Designing a minibinder against a bacterial Rrf2 family transcriptional regulator

The binder covers a target surface where a short polar loop runs into a helix bearing serine, valine and arginine side chains, with a second patch near the start of the chain.

Target sequence: MTTSTRFAVAVHILTGLAVHENVPLTSEIISRSASTNPSVIRRIMSTLNEAGFSHSQLGKGGGALLAKPADQITLLDVFRAVETASIFALHRTAPDVGCAIGKYIQPILQEKMDIATAALELELSKVTIADIAAQIEESGRVCPDLIASLNKTRV

Starting binder, 66 residues: SKSGLSRDELIELFNAMWMMMKALGISEDSPEMKEFSKAFEQLEDDPDAFYDFLKDQYDKLLRIAQ

Computed backbone of the complex, before any changes:
Amino acid sequence: MTTSTRFAVAVHILTGLAVHENVPLTSEIISRSASTNPSVIRRIMSTLNEAGFSHSQLGKGGGALLAKPADQITLLDVFRAVETASIFALHRTAPDVGCAIGKYIQPILQEKMDIATAALELELSKVTIADIAAQIEESGRVCPDLIASLNKTRV
Amino acid sequence: SKSGLSRDELIELFNAMWMMMKALGISEDSPEMKEFSKAFEQLEDDPDAFYDFLKDQYDKLLRIAQ
Repeated sequence: MTTSTRFAVAVHILTGLAVHENVPLTSEIISRSASTNPSVIRRIMSTLNEAGFSHSQLGKGGGALLAKPADQITLLDVFRAVETASIFALHRTAPDVGCAIGKYIQPILQEKMDIATAALELELSKVTIADIAAQIEESGRVCPDLIASLNKTRV
Repeated sequence: SKSGLSRDELIELFNAMWMMMKALGISEDSPEMKEFSKAFEQLEDDPDAFYDFLKDQYDKLLRIAQ
């Protein structure tokens, strides 16, 4: 899989918090919904808390809640919060002092990769967590498995 | 790294093995599952040791599946 797992899981968490407004979600509940180990969920939730997208409500009945309106969180914001390296990081090629291709190819490729990166970031900036949550609700239903998980935990 | 796997690839492998353990009937509350989940803490500090742990766990799962 070449898609970022951290990005996909982060979007899943924030979307769940947006769909279930004012209902604190635990890492265990999110783990069942996202089919992702609770330790992975807790690590990503810590990152989202540090980025200011969520906060933890402590104590009995605690869990994660949104820290800012879902329409103020873009996919680009989430991507930047969970990704620490460039998508298009290139391995350094050894210089070939006798070959013009080897000397100049890295700057040329870097320019093309910068253009591609900018296009990706522009598209991610157009979509908010609220947009995703609304599309899920417009598709007719909150996920039944998440609802079942909430009922099991609260009982 | 020794494995050639990125952090995301290691997370995906870890999670896939976790799902396999559940499919084999290993309880999330079992000592085996708790030990497995705790090992995720190694990823940031020593990705190569984490990969070696995952390989060892995979070999153990193969013996159980037989």

All structures here, and all judgments of whether binding rises, falls or holds steady, come from computation rather than measurement. Each design modifies the parent, the best binder so far. Target residues are labelled as such; all others belong to the binder.

Design 1. Problem: Glu12, in the first helix, hydrogen-bonds to and lies against target Thr5. What follows from changing glutamate 12 to leucine? Solution: Computed binding goes down, and no reliable pose emerges. Leucine's side chain cannot hydrogen-bond, which may explain the loss.

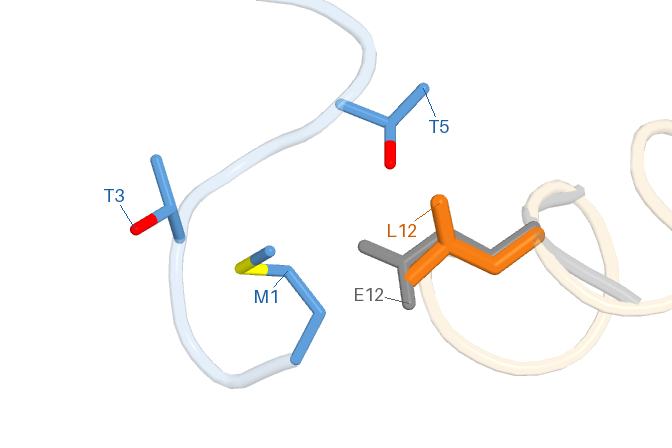
Glutamate 12 to leucine on the parent's pose near target Thr5, with old side chains gray, new ones orange and target residues blue. Only one of the repeated predictions is pictured each time, with dashes for its possible hydrogen bonds; the text goes by what most predictions agree on, which may be fewer bonds.

Design 2. Problem: In the first helix, Arg7 sits near the like charges of target Arg6 and Arg43, Phe14 contacts target Asn37 and Val40, and Trp18 covers target Ser35 through Pro38. What if we change arginine 7 to isoleucine, phenylalanine 14 to tyrosine and tryptophan 18 to glutamine? Solution: Computed binding drops, leaving the pose uncertain. Losing the broad tryptophan ring is a plausible cause, though the substitutions cannot be separated.

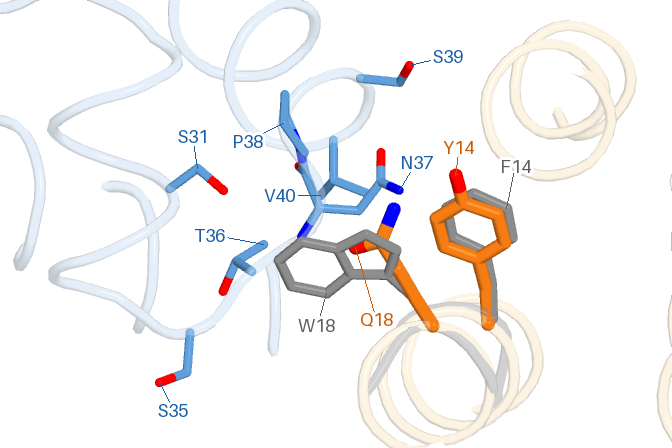
Tryptophan 18 to glutamine and phenylalanine 14 to tyrosine, overlaid on the parent's pose beside target Ser35 through Val40.

Design 3. Problem: Asp8 in the first helix forms a salt bridge with target Arg6, loop residue Glu44 forms one with target Arg43, and Phe14 touches target Val40. How do aspartate 8 to glutamate, phenylalanine 14 to leucine and glutamate 44 to lysine fare? Solution: Computed binding goes down, with no dependable pose. Lysine may repel target Arg43, and leucine may fill the ring's space poorly.

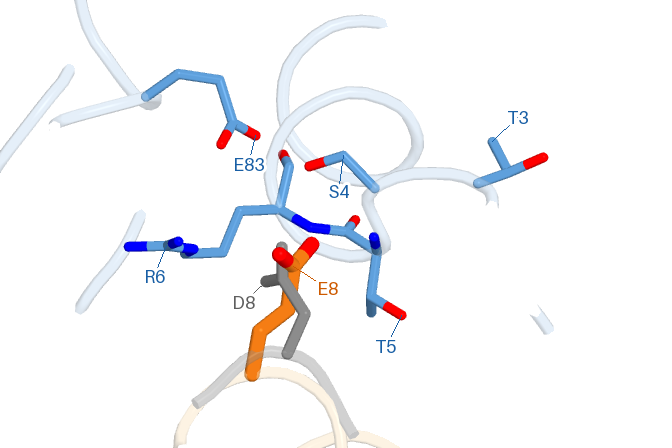
Aspartate 8 to glutamate on the parent's pose, near target Arg6 and Glu83.

Design 4. Problem: Asn15, in the first helix, hydrogen-bonds to the backbone of target Ser35 and Asn37 and rests on target Thr36. What does asparagine 15 to glutamine do? Solution: Computed binding goes up, making this the parent. Gln15 keeps those contacts, while Glu41 in the second helix gains a hydrogen bond to target Ser39 and a salt bridge with target Arg42. The longer amide may let the binder settle more favorably.

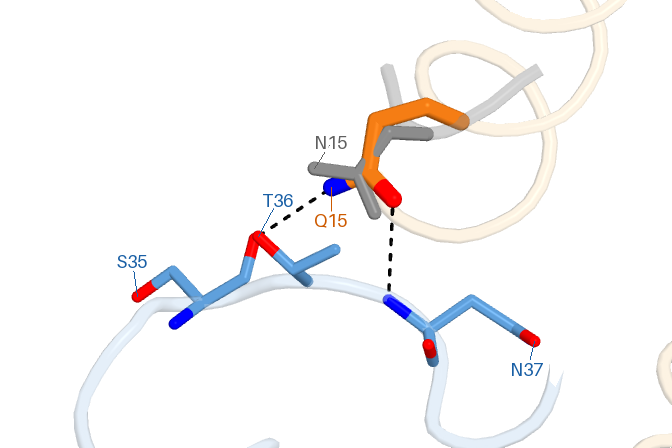
Asparagine 15 to glutamine beside target Ser35, Thr36 and Asn37.

Design 5. Problem: Gln15 bonds to the target loop's backbone, loop residue Glu28 grazes target Arg32, and Glu41 holds target Ser39 and Arg42. What comes of glutamine 15 to glutamate, glutamate 28 to serine and glutamate 41 to aspartate? Solution: Computed binding falls. Glu15 keeps the bond to target Asn37 but loses that to target Ser35, and neither Ser28 nor Asp41 makes lasting contact. Glutamate lacks the amide's hydrogen donor, and aspartate is probably too short.

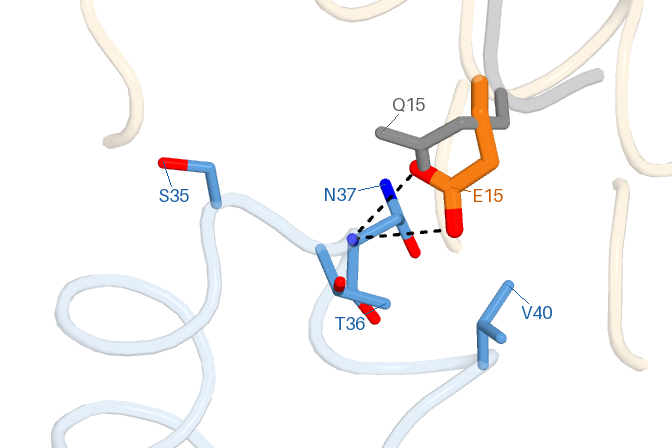
Glutamine 15 to glutamate beside target Ser35 through Asn37 and Val40.

Design 6. Problem: Along the first helix, Glu9 has no stable contact, Glu12 now only brushes target Thr5, and Gln15 bonds to the target loop. What about glutamate 9 to glutamine, glutamate 12 to lysine and glutamine 15 to isoleucine? Solution: Computed binding goes down sharply, and the pose is unresolved. Isoleucine cannot supply Gln15's hydrogen bonds, and the added positive charge may suit an arginine-bearing surface poorly.

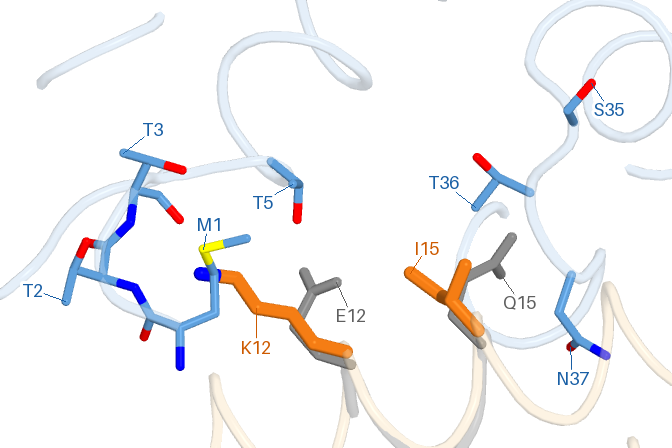
Glutamate 12 to lysine and glutamine 15 to isoleucine on the parent's pose, near target Thr5 and Ser35 through Asn37.

Design 7. Problem: Loop residue Asp45 makes no consistent target contact. Does aspartate 45 to tryptophan matter? Solution: Computed binding goes down. Trp45 finds no steady partner either. Asp8 and Ile11 gain contacts with target Met1, and Ile11 with target Arg43, but Glu41 loses target Ser39 and Arg42. The substitution seems to act indirectly, by shifting the pose.

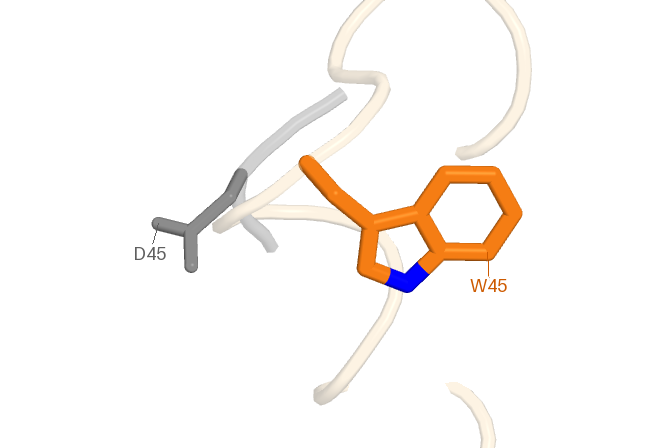
Aspartate 45 to tryptophan, with the parent laid onto the new pose and no target residue close enough to draw.

Design 8. Problem: Phe14 lies against target Asn37 and Val40, and Glu44 pairs with target Arg43. What happens with phenylalanine 14 to tryptophan and glutamate 44 to serine? Solution: A large fall in computed binding follows, without a trustworthy pose. Tryptophan may crowd its site, while serine may be too small to cover the arginine.

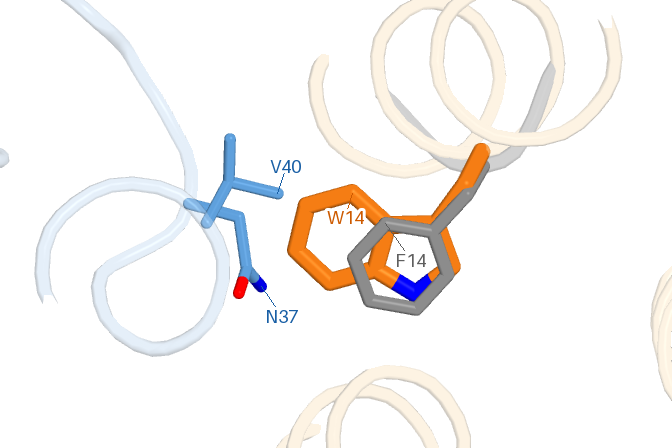
Phenylalanine 14 to tryptophan on the parent's pose, beside target Asn37 and Val40.

Design 9. Problem: Arg7 has no steady partner, while Glu44 both leans on target Arg43 and forms a salt bridge with it. What is the effect of arginine 7 to glutamine and glutamate 44 to valine? Solution: Computed binding goes up greatly, and both substitutions carry forward. Gln7 skims target Arg43, Val44 rests against it, and Asp45 takes over the salt bridge. The arginine may benefit from having both nonpolar cover and an acidic partner, with one less positive charge nearby.

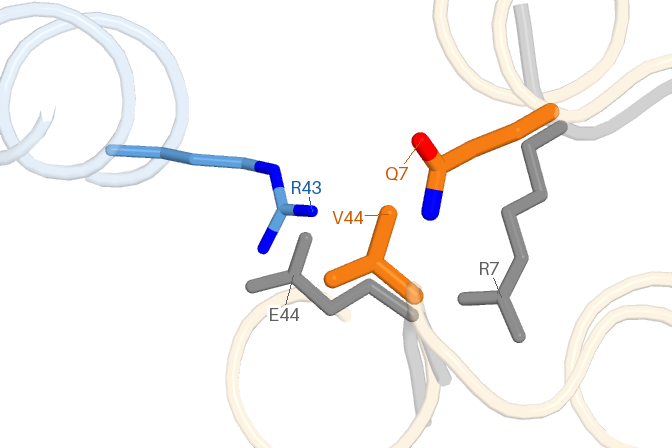
Glutamate 44 to valine and arginine 7 to glutamine around target Arg43.

Design 10. Problem: Met19 in the first helix grazes target Ser35, Ser37 in the second hydrogen-bonds to target Asn37 and, through its backbone, target Ser39, and Pro47 in the third has no regular contact. How do methionine 19 to lysine, serine 37 to asparagine and proline 47 to glutamate fare? Solution: Computed binding rises, giving a new parent. Binder Asn37 keeps only the bond to target Asn37, while Lys19 and Glu47 add no contacts. Gln15 trades its bond to target Ser35 for packing on target Val40. These contacts do not clearly explain the gain.

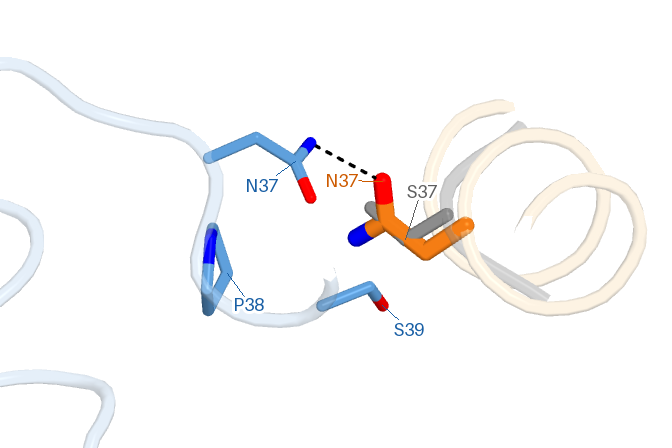
Serine 37 to asparagine beside target Asn37, Pro38 and Ser39.

Design 11. Problem: Ile11 in the first helix and Gln15 both touch target Val40, and Glu41 bonds to target Ser39 and Arg42. What if we change isoleucine 11 to glutamate, glutamine 15 to glutamate and glutamate 41 to phenylalanine? Solution: Computed binding drops steeply. Glu11 pairs with target Arg6 and Glu15 still bonds to target Asn37, but both leave target Val40. Phe41 merely rests on its predecessor's partners. The new salt bridge apparently cannot repay the lost packing and polar bonds.

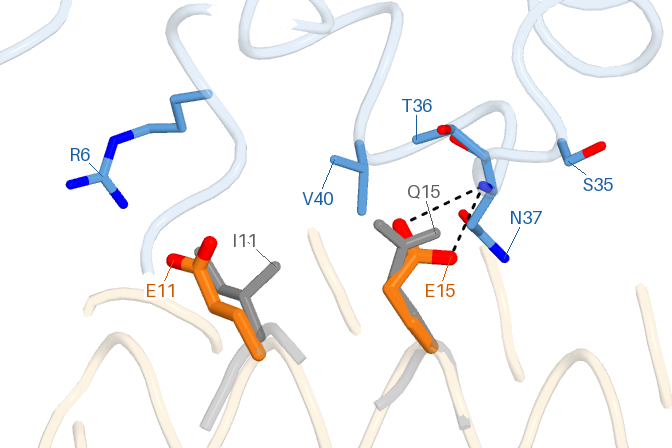
Glutamine 15 to glutamate and isoleucine 11 to glutamate, with target Arg6, Asn37 and Val40.

Design 12. Problem: Ile11 meets target Val40, and Trp18 spans the target loop. What do isoleucine 11 to valine and tryptophan 18 to histidine bring? Solution: Computed binding goes far down, and no convincing pose is found. Both side chains shrink, probably leaving less surface to pack with.

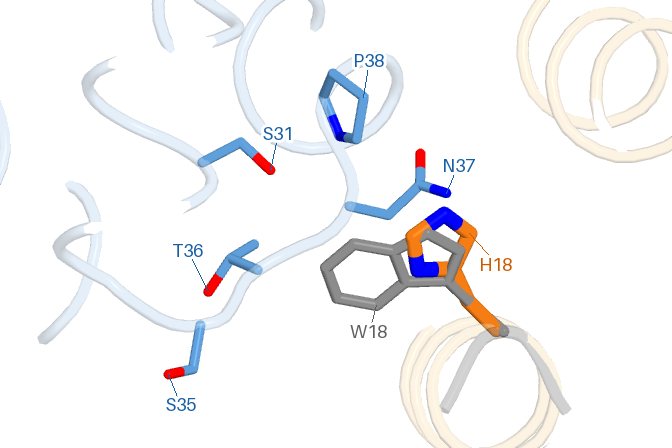
Tryptophan 18 to histidine on the parent's pose, beside target Ser35 through Pro38.

Design 13. Problem: Asp8 contacts target Ser4 and Arg6, Trp18 covers the target loop, and Val44 touches target Arg43. What follows from aspartate 8 to threonine, tryptophan 18 to asparagine and valine 44 to aspartate? Solution: The decline in computed binding is large, and the pose is undetermined. Removing a salt-bridging acid and two hydrophobic side chains offers several possible causes.

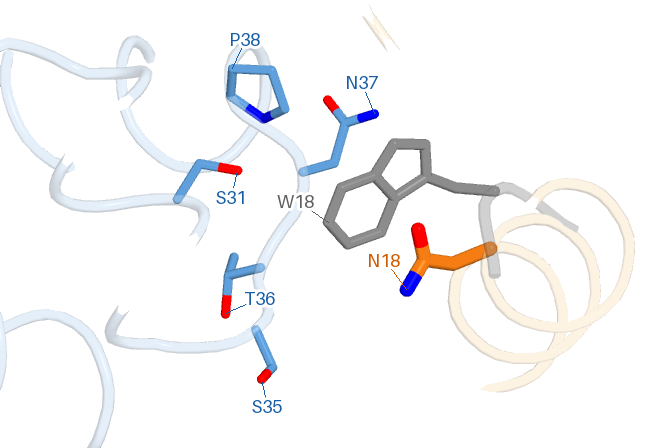
Tryptophan 18 to asparagine on the parent's pose, beside target Ser35 through Pro38.

Design 14. Problem: Glu12 now lacks a steady contact, Glu41 holds target Ser39 and Arg42, and Val44 lies on target Arg43. What about glutamate 12 to serine, glutamate 41 to tryptophan and valine 44 to glutamine? Solution: Computed binding goes down heavily. New hydrogen bonds link Ser12 and Asp8 to target Met1, Gln15 to target Ser35, and Gln44 to target Arg43. However, Trp41 only packs, Gln15 leaves target Val40, and Asp45 loses its salt bridge. Leaving target Arg42 and Arg43 without acidic partners probably outweighs the gains.

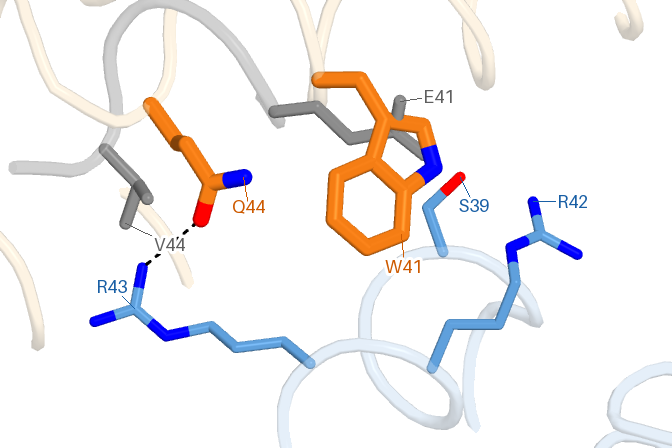
Glutamate 41 to tryptophan and valine 44 to glutamine beside target Ser39, Arg42 and Arg43.

Design 15. Problem: Trp18 covers target Ser35 through Pro38, Lys19 brushes target Ser35, and Asp45 pairs with target Arg43. What results from tryptophan 18 to phenylalanine, lysine 19 to tyrosine and aspartate 45 to isoleucine? Solution: Computed binding falls a long way. Tyr19 bonds to the backbone of target Ser35 and Thr36, but Phe18 reaches only target Asn37 and Pro38, and neither Ile45 nor Glu41 keeps a hold on the target. The smaller ring and lost salt bridges may share responsibility.

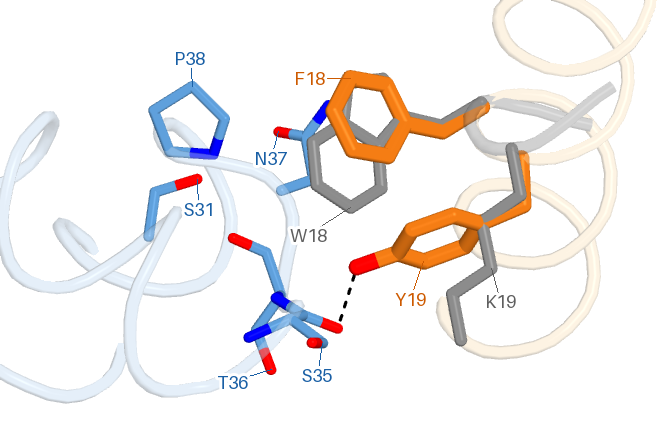
Tryptophan 18 to phenylalanine and lysine 19 to tyrosine beside target Ser35 through Pro38.

Design 16. Problem: Ile11 sits against target Val40, and Glu41 bonds to target Ser39 and Arg42. How do isoleucine 11 to tyrosine and glutamate 41 to aspartate fare? Solution: Computed binding goes down. Tyr11 still contacts target Val40, but Gln15 no longer does, and Asp41 scarcely reaches either partner. As in design 5, the right charge seems insufficient without the length.

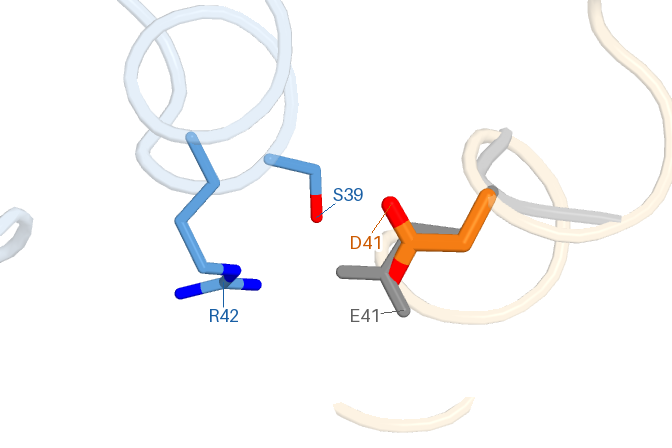
Glutamate 41 to aspartate beside target Ser39 and Arg42.

The best binder overall is design 10, with a confidently modelled interface and far higher computed binding than the start. It carries Gln7, Gln15, Lys19, Asn37, Val44 and Glu47.

Final binder: SKSGLSQDELIELFQAMWKMMKALGISEDSPEMKEFNKAFEQLVDDEDAFYDFLKDQYDKLLRIAQ

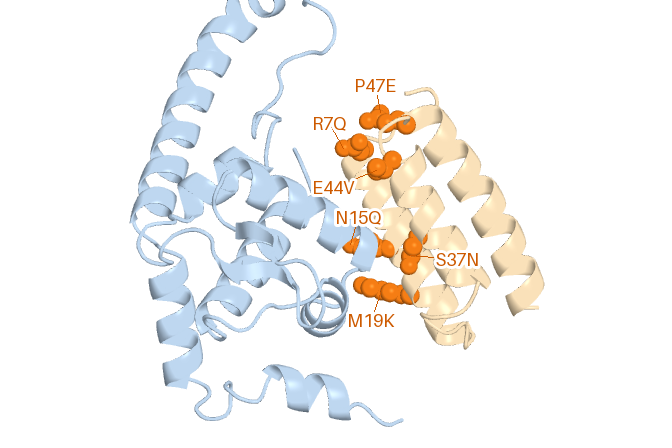
The final complex, with the target pale blue, the binder pale orange and side chains that differ from the start as orange spheres.

The predictions favor a hydrophobic core of Ile11, Phe14 and the unchanged Phe40 around target Val40, with the broad ring of Trp18 across target Ser35 through Pro38. Amides at binder positions 15 and 37 hydrogen-bond to target Asn37. Acids meet the arginines: Asp8 for target Arg6, the long Glu41 for target Arg42, and Asp45 for target Arg43, alongside a nonpolar Val44 and a neutral position 7.

They disfavor shrinking Trp18, resizing Ile11 or Phe14, removing the amide at 15, shortening or neutralizing Glu41, and placing hydrophobic residues at 12 or 45. Most of these preferences come from combined substitutions, so individual contributions remain inferences.